Antibody mutations against a DUF559 domain-containing protein

The target is a DUF559 domain-containing protein from Robiginitomaculaceae: MDRQTKIKLAGKLRRTQSNAEAIFWREVRGRLLAGFKFRRQVPIDKYIADFVCESIKLIVELDGHQHADAEKADMARTDVLKSKGYHVIRFWNHEVYDNLDGVIAEVLRVLEVASNREI

The starting antibody Fv, numbered sequentially along each chain: VH: EVQLVESGGGLVQPGGSLRLSCAASGFNLGFDFIHWVRQAPGKGLEWVASIFAYRGSTYYADSVKGRFTISADTSKNTAYLQMNSLRAEDTAVYYCARPGRGPNGWRGFAYWGQGTLVTVSS VL: DIQMTQSPSSLSASVGDRVTITCRASQSISSYLAWYQQKPGKAPKLLIYSASTLQSGVPSRFSGSRSGTDFTLTISSLQPEDFATYYCQQYYSPRSTFGEGTKVEIK

Co-folded model of the target and the binder:
Amino acid sequence: MDRQTKIKLAGKLRRTQSNAEAIFWREVRGRLLAGFKFRRQVPIDKYIADFVCESIKLIVELDGHQHADAEKADMARTDVLKSKGYHVIRFWNHEVYDNLDGVIAEVLRVLEVASNREI
Amino acid sequence: EVQLVESGGGLVQPGGSLRLSCAASGFNLGFDFIHWVRQAPGKGLEWVASIFAYRGSTYYADSVKGRFTISADTSKNTAYLQMNSLRAEDTAVYYCARPGRGPNGWRGFAYWGQGTLVTVSS
Amino acid sequence: DIQMTQSPSSLSASVGDRVTITCRASQSISSYLAWYQQKPGKAPKLLIYSASTLQSGVPSRFSGSRSGTDFTLTISSLQPEDFATYYCQQYYSPRSTFGEGTKVEIK
């Protein structure tokens, strides 16, 4: 991949990731999602987690990865975060754009299960 | 135990109206999708409408858009399908359904009611 | 909307036969595909979700697979209770769509 193509791809990936993260954050910030506190860009071990609900040790990750190698790295990352006691769920960026209702519904289901309460 | 119970079906003349109910138990309807799926006699399954009450989102099949309205009353844990301007082709068993739950992503429609029959005939 | 082309529309098979039913999506739906079994007078029953994941309580003779936009439901050894109609469903889009169905008759 030539340098100019890498630069264009990196810029597109950053914009897509940033926009998806902003959309999701708008839904969960300020305890808006069923009263749970979410934080973003949280350092855990050597990684920066996209969104964390610490009270139930839930991590939500938004992915825009393009390669099989990136998928491998995601699995290794997830294994490390799980070893620290976190439950990790992942959504593609396009799911946040195209099916935000589905993303939010699934996060609510996970929050219900992890908190042992009916929501 | 998750349960969905439809009611409100019956015989109606073309151009008439009916309201179907989907009474949910064992989960909070306000935090899940509810779907309506219909099946005309001897025919296949057709998705009709969906609601995600938490965000107030509704979705409709083109065949019913403008004539049907899906809604929910979370205090009664019940979803509704208001069907107006009914046509003969709307004759079907109407099911409500809910997705399965799990920690990783969407699961198809794991929970279905028993269905309620709507017959549109002169 | 995403069209689901299901085939065959019907088939006849004997107990013990391997049965294969296919669905093709008109565009990529990732693995957001479910398979349902429906018996006369009953609501559909979820068999498989995410293209290949077996729903809890479903016998292991049922399996699903994906190759691109082609999806397959397989019954490895048909049993008398498997007489039913089978449907695929894409749930990639909020505007979900079903295949036309496949009626499986036991000889």

Every structure and binding effect described here is computed, not measured.

1. Problem: Heavy-chain Gly105 in CDR-H3 makes a backbone hydrogen bond to target Glu106, while light-chain Ser30 in CDR-L1 has no lasting contact. What do G105P and S30R do?

Solution: The variant ranks higher and becomes the working design. Pro105 trades the hydrogen bond for packing against target Phe91 and Gly102, and Arg30 reaches target His94. Added packing or a stiffer loop may help, but neither mutation can be credited alone.

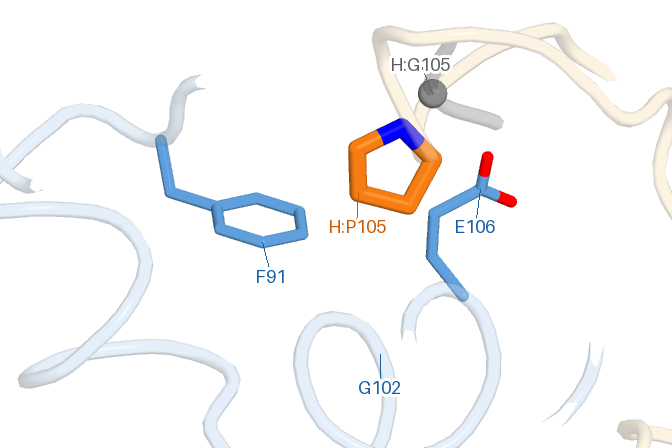
Heavy-chain G105P near target Phe91, Gly102 and Glu106, with the old side chain gray, the new one orange and the target blue. Only one of the repeated predictions is pictured each time, with dashes for its possible hydrogen bonds; the description keeps to bonds found in a majority of the models.

2. Problem: Heavy-chain Pro105 rests against target Phe91 and Gly102, and light-chain Arg30 against target His94. How do P105R and R30S fare?

Solution: They rank lower and are dropped. Arg105 gains a salt bridge to target Glu95 and a hydrogen bond to the Arg90 backbone, but Ser30 leaves His94. The new polar bonds apparently cannot replace the lost packing.

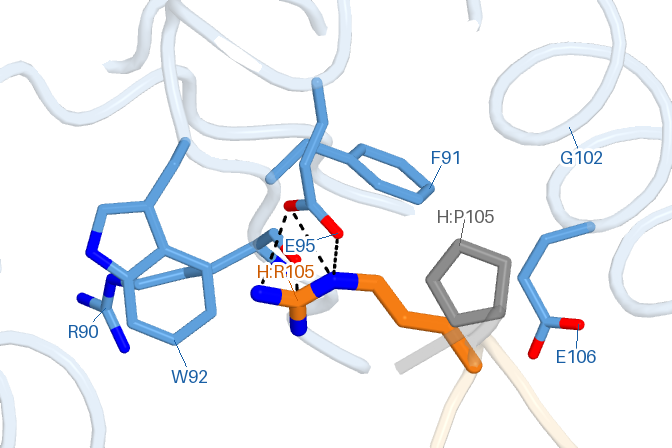
Heavy-chain P105R with target Arg90, Phe91 and Glu95.

3. Problem: Heavy-chain Tyr59 in CDR-H2 hydrogen-bonds to target Asp101, and heavy-chain Arg98 in CDR-H3 has no regular target partner. What follows from Y59H and R98D?

Solution: Predicted affinity is lower, so the working design stays. Neither new residue holds a target contact. The lost hydrogen bond may matter, or the charge reversal may unsettle CDR-H3.

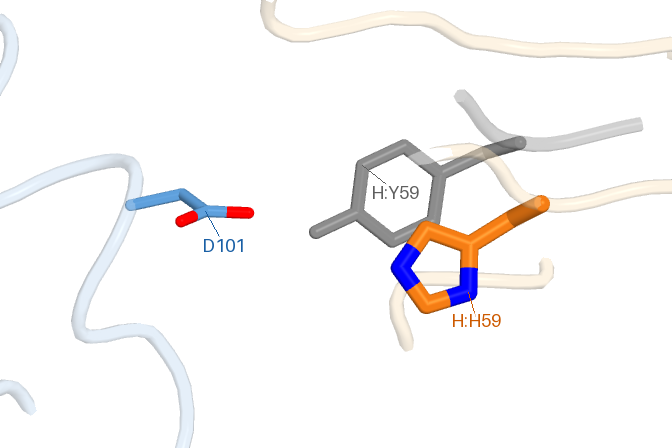
Heavy-chain Y59H beside target Asp101.

4. Problem: Heavy-chain Phe52 in CDR-H2 lies against target Asp101, Ile104, Ala105 and Leu108. Light-chain Tyr92 in CDR-L3 hydrogen-bonds to target Asp98. What happens with F52W and Y92H?

Solution: The variant ranks far worse and is discarded. Trp52 keeps the same partners, while His92 only grazes Asp98. Heavy-chain Arg55 loses target Leu100 and Ile104, suggesting that the larger ring crowds its own loop.

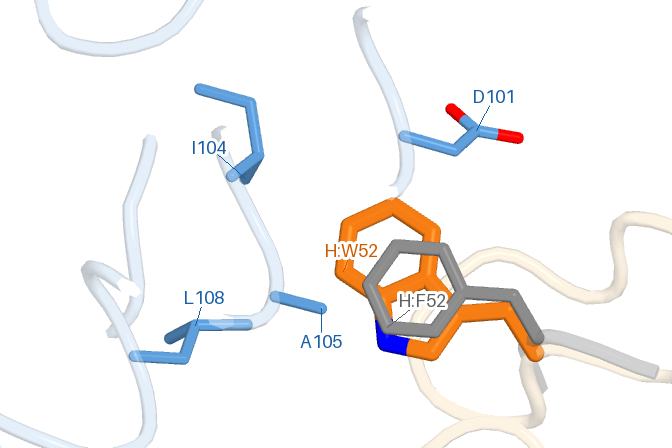
Heavy-chain F52W against target Asp101, Ile104, Ala105 and Leu108.

5. Problem: Heavy-chain Phe33 in CDR-H1 covers target Asp101 and Ala105. Heavy-chain Arg55 in CDR-H2 forms salt bridges with target Glu27 and Asp101 and touches Leu100 and Ile104. What do F33N and R55A bring?

Solution: By the model, this variant is far less likely to bind, and it is rejected. It cannot be placed reliably on the target. Removing hydrophobic cover and charge pairing together probably undermines the grip around Asp101.

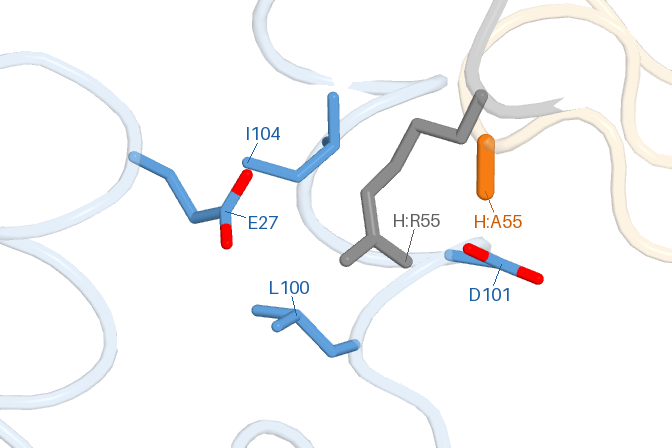
Heavy-chain R55A, laid onto the earlier pose, with target Glu27, Leu100, Asp101 and Ile104.

6. Problem: Heavy-chain Phe31 in CDR-H1 contacts target Leu108, Glu112 and Ile119. Heavy-chain Trp106 in CDR-H3 hydrogen-bonds to target Glu95 and touches Asn99 and Gly102. Where do F31I and W106R rank?

Solution: They rank better and enter the working design. Ile31 retains Phe31's partners, Arg106 lies along Glu95 and Asn99, and heavy-chain Asn28 gains a hydrogen bond to target Glu112. The smaller isoleucine may let CDR-H1 settle, though its share of the gain is unknown.

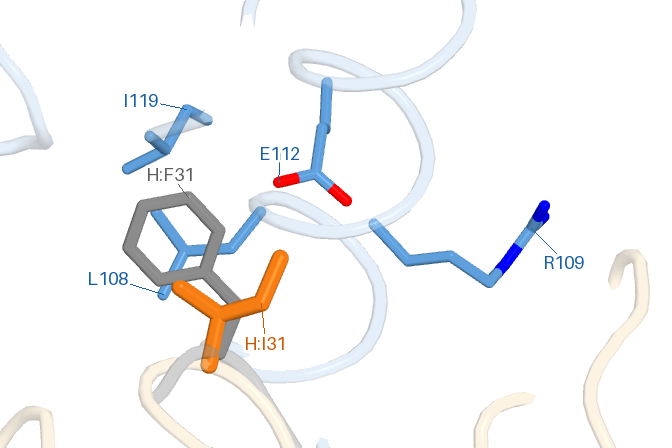
Heavy-chain F31I among target Leu108, Glu112 and Ile119.

7. Problem: Heavy-chain Ser57 in CDR-H2 hydrogen-bonds to target Asp101, and light-chain Arg30 to target His94. What is the effect of S57E and R30Q?

Solution: The pair is predicted to impair binding greatly and is not kept. Gln30 still touches His94, without the hydrogen bond. Glu57 puts a negative charge against Asp101, making repulsion a likely cause.

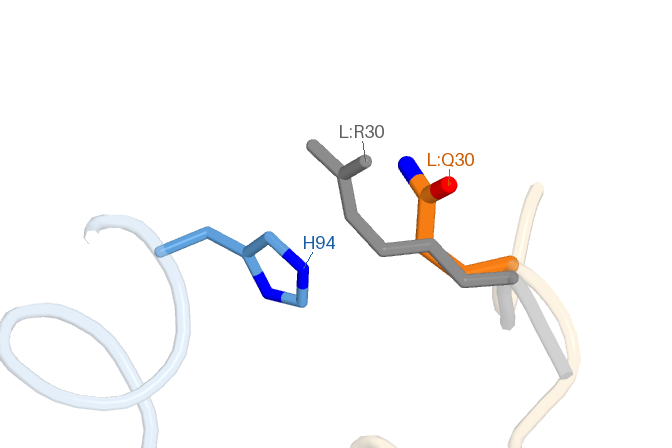
Light-chain R30Q beside target His94.

8. Problem: In the heavy chain, Asn28 (CDR-H1) hydrogen-bonds to target Glu112 and the Ile119 backbone. Tyr54 (CDR-H2) contacts target Leu33 and Leu108 and bonds to the Ala34 backbone, while the Gly102 backbone (CDR-H3) bonds to target Arg109. How do N28S, Y54R and G102E perform?

Solution: The variant ranks far lower and is set aside. Ser28 and Glu102 lose the hydrogen bonds. Arg54 keeps Leu108 and bonds to the target Leu32 backbone, but leaves Leu33 and Ala34. A charged side chain probably suits this leucine patch poorly, though all three changes may contribute.

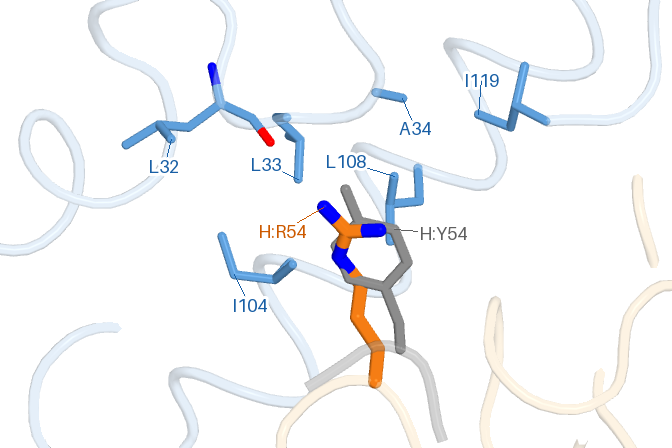
Heavy-chain Y54R near target Leu32, Leu33, Ala34 and Leu108.

9. Problem: Heavy-chain Asn28 and Gly102 hold those same hydrogen bonds, and heavy-chain Arg106 touches target Glu95 and Asn99. What do the aromatic mutations N28Y, G102W and R106Y do?

Solution: Predicted affinity falls, and the working design stands. Tyr28 only brushes target Ile119, Trp102 reaches target His87, Val110 and Val113, and Tyr106 moves to target Glu106. Heavy-chain Pro105 loses target Phe91, so the added bulk seems to displace CDR-H3.

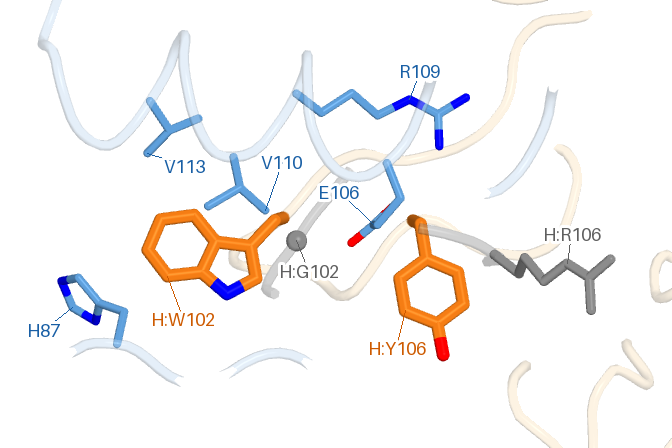
Heavy-chain R106Y and G102W, with the old binder laid onto the new pose, near target His87, Glu106, Val110 and Val113.

10. Problem: Heavy-chain Tyr59 bonds to target Asp101. In CDR-H3, Arg101 lies against target Arg109, and Arg106 against target Glu95 and Asn99. What comes of Y59V, R101V and R106D?

Solution: The ranking is about the same, and the variant is not adopted. Val59 loses Asp101, Val101 still meets Arg109, and Asp106 hardly reaches Asn99. Separating two positive charges may offset the losses, or the lost contacts may matter little.

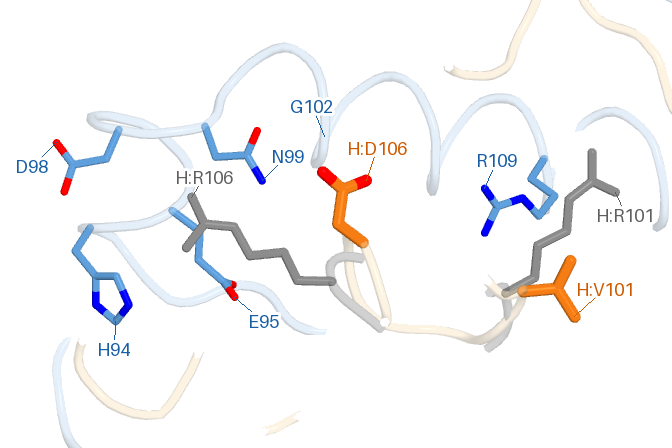
Heavy-chain R106D and R101V with target Glu95, Asn99 and Arg109.

11. Problem: Heavy-chain Phe52 covers target Asp101, Ile104, Ala105 and Leu108. Light-chain Tyr32 in CDR-L1 hydrogen-bonds to target His94 and Glu95. How does the model judge F52D with Y32M?

Solution: It ranks them far worse and finds no trustworthy arrangement of the complex, so neither is kept. Aspartate would bring charge to a mostly nonpolar patch beside Asp101, and methionine lacks tyrosine's hydroxyl. Either could be responsible.

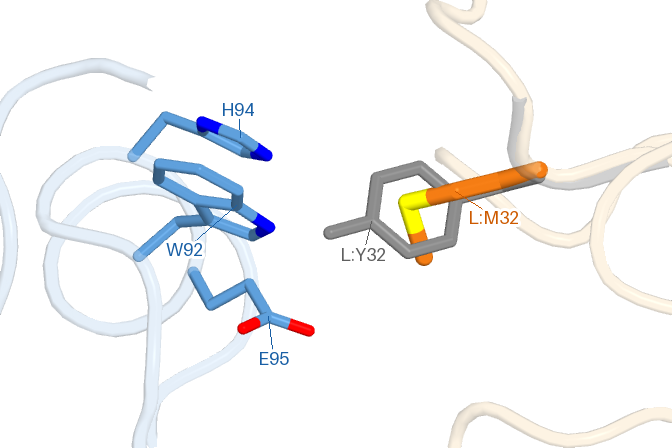
Light-chain Y32M, laid onto the earlier pose, with target Trp92, His94 and Glu95.

12. Problem: Heavy-chain Tyr54 sits against target Leu33 and Leu108, Arg55 pairs with target Glu27 and Asp101, and Pro105 touches target Phe91 and Glu106. What results from Y54V, R55N and P105F?

Solution: This variant is much less likely to bind, by the model, and is dropped. Its placement is too uncertain to show contacts. Losing a ring and salt bridges from CDR-H2 could explain this, as could the bulk of Phe105.

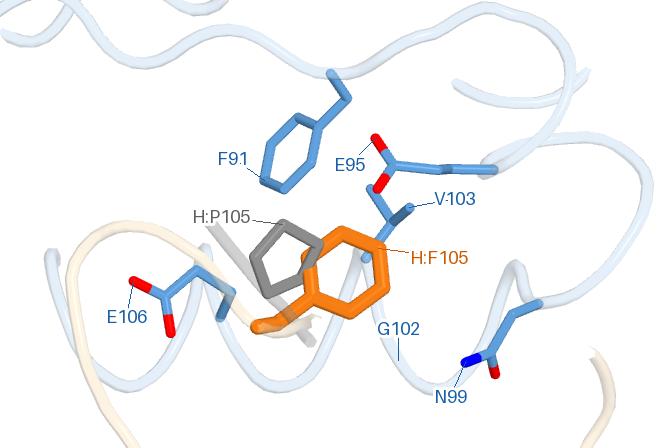
Heavy-chain P105F with target Phe91, Gly102 and Glu106.

13. Problem: Heavy-chain Pro105 contacts target Phe91 and Glu106, while light-chain Pro94 in CDR-L3 skims target Asp98 and Asn99. What do P105T and P94R change?

Solution: Predicted affinity is roughly unchanged, and both prolines stay. Thr105 nestles against target Phe91, Gly102 and Val103 and hydrogen-bonds to Glu95 and Asn99. Arg94 also bonds to Asn99. These gains may be cancelled by weakened light-chain contacts with target His94, Glu95 and Asp98.

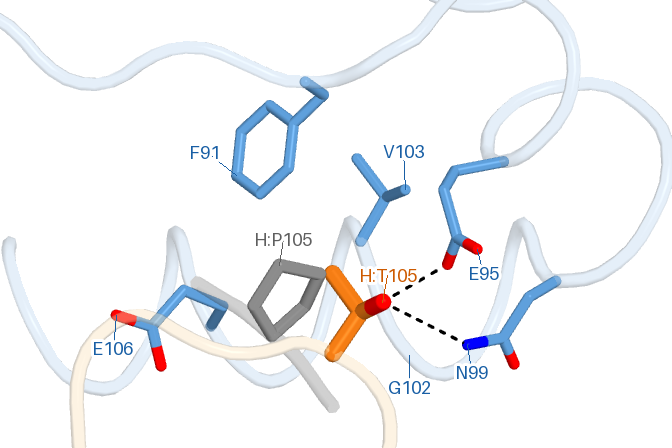
Heavy-chain P105T among target Phe91, Glu95, Asn99, Gly102 and Val103.

14. Problem: Heavy-chain Gly30 in CDR-H1 has no stable contact, heavy-chain Phe33 covers target Asp101 and Ala105, and light-chain Tyr92 bonds to target Asp98. How do G30R, F33I and Y92S compare with the working design?

Solution: Together they are predicted to improve binding, and all are carried forward. Arg30 lies against target Ile119 and hydrogen-bonds to its backbone, Ile33 keeps Phe33's partners, and Ser92 gives up the Asp98 bond. The new hold on the target's C-terminus is a plausible, though not isolated, source of the gain.

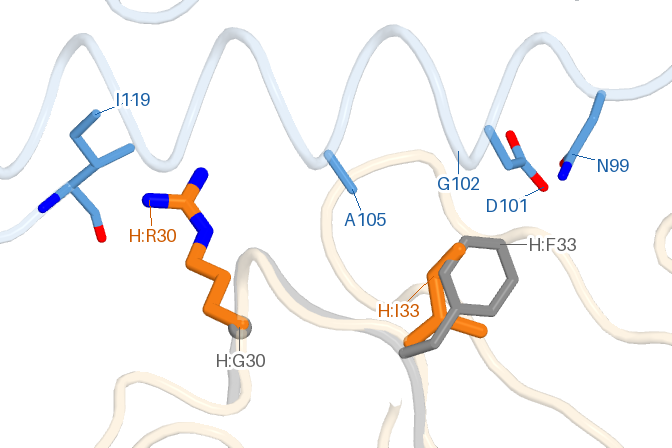
Heavy-chain F33I and G30R with target Asp101, Ala105 and Ile119.

15. Problem: Heavy-chain Ile31 touches target Leu108, Glu112 and Ile119, and heavy-chain Pro105 touches target Phe91, Glu95 and Gly102. What happens with I31Y and P105S?

Solution: The variant ranks lower and is not retained. Tyr31 and neighboring Arg30 both lose Ile119, and Ser105 makes only faint contacts. Tyrosine may be too large for its site and serine too small.

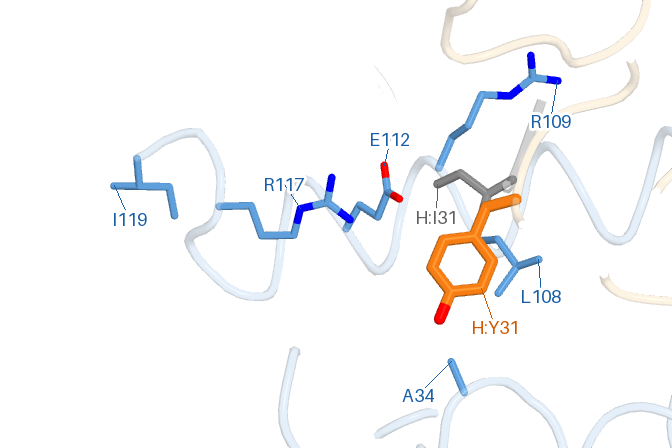
Heavy-chain I31Y near target Leu108, Glu112 and Ile119.

16. Problem: Heavy-chain Tyr54 contacts target Leu33, Ala34 and Leu108, and light-chain Tyr32 bonds to target His94 and Glu95. What do Y54R and Y32K do?

Solution: Predicted affinity is far lower, leaving the working design as it is. Arg54 retains only Leu108, and Lys32 forms a salt bridge with Glu95 but loses His94. Flexible charged side chains seem poor substitutes for rings that both pack and hydrogen-bond.

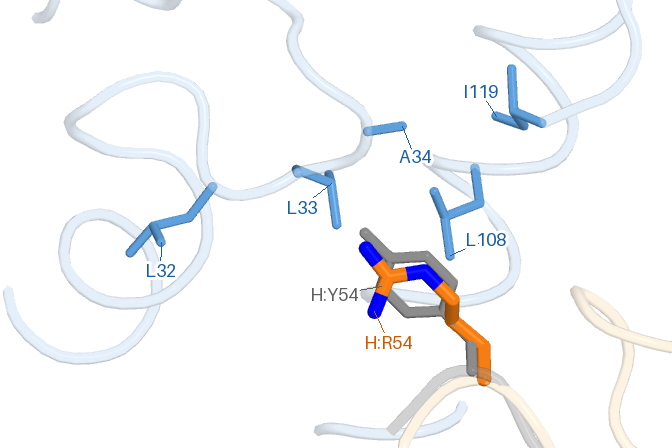
Heavy-chain Y54R with target Leu33, Ala34 and Leu108.

17. Problem: Heavy-chain Ile31 meets target Leu108, Glu112 and Ile119, and light-chain Arg30 rests on target His94. How do I31Y and R30Y fare?

Solution: They rank worse and are discarded. Tyr30 keeps His94, and Tyr31 bonds to the Ile119 backbone. However, heavy-chain Asn28 loses its bond to Glu112 and heavy-chain Arg30 again loses Ile119, suggesting that Tyr31 disturbs its neighbors.

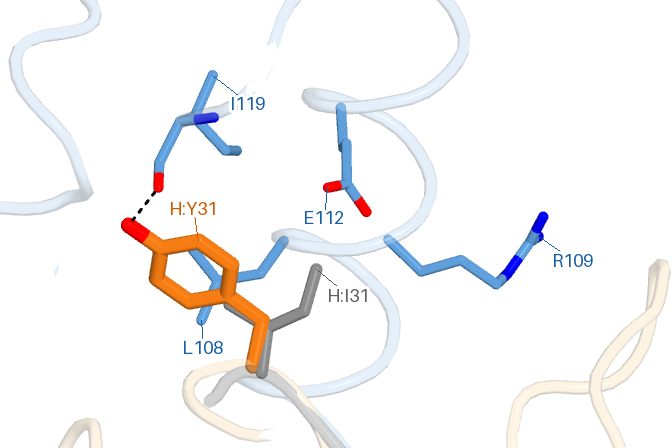
Heavy-chain I31Y with target Leu108, Arg109, Glu112 and Ile119.

Variant 14 is the best overall and ranks far higher than the start, with a confidently predicted interface. It carries heavy-chain G30R, F31I, F33I, G105P and W106R, plus light-chain S30R and Y92S: VH: EVQLVESGGGLVQPGGSLRLSCAASGFNLRIDIIHWVRQAPGKGLEWVASIFAYRGSTYYADSVKGRFTISADTSKNTAYLQMNSLRAEDTAVYYCARPGRGPNPRRGFAYWGQGTLVTVSS VL: DIQMTQSPSSLSASVGDRVTITCRASQSIRSYLAWYQQKPGKAPKLLIYSASTLQSGVPSRFSGSRSGTDFTLTISSLQPEDFATYYCQQYSSPRSTFGEGTKVEIK

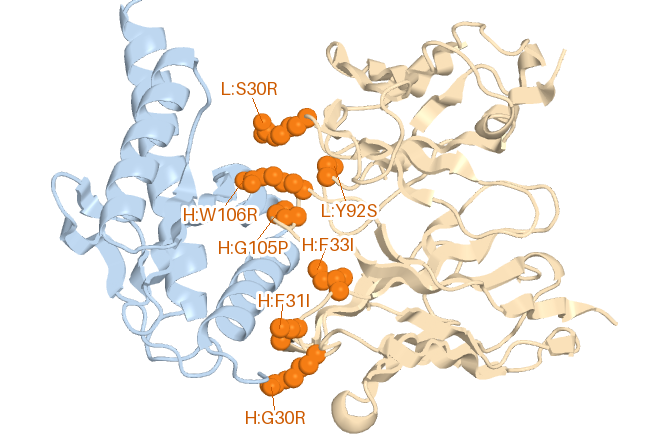
The final complex, with the target pale blue, the binder pale orange and the mutated side chains as orange spheres.

What do the predictions favor against this target? Since mutations came in groups, each preference is an inference. CDR-H2 appears to carry the interface, with heavy-chain Phe52 on the target's Ile104, Ala105 and Leu108 patch, Tyr54 by target Leu33, and Arg55 pairing with target Glu27 and Asp101. Every variant altering these positions ranks far lower. Target Asp101 also seems to want a small, neutral hydrogen-bonding partner at heavy-chain 57, while Tyr59 looks more dispensable.

In CDR-H1, the predictions favor isoleucine at 31 and 33, with Asn28 and Arg30 holding the target's C-terminal end. Heavy-chain 105 suits a compact residue that packs against target Phe91, such as proline or perhaps threonine. Light-chain Arg30 and Tyr32 suit target His94 and Glu95.

The predictions argue against negative charge near target Asp101, charged replacements for heavy-chain Phe52 and Tyr54, and extra bulk at heavy-chain 31, 52 or 102. A new contact seldom makes up for those it displaces.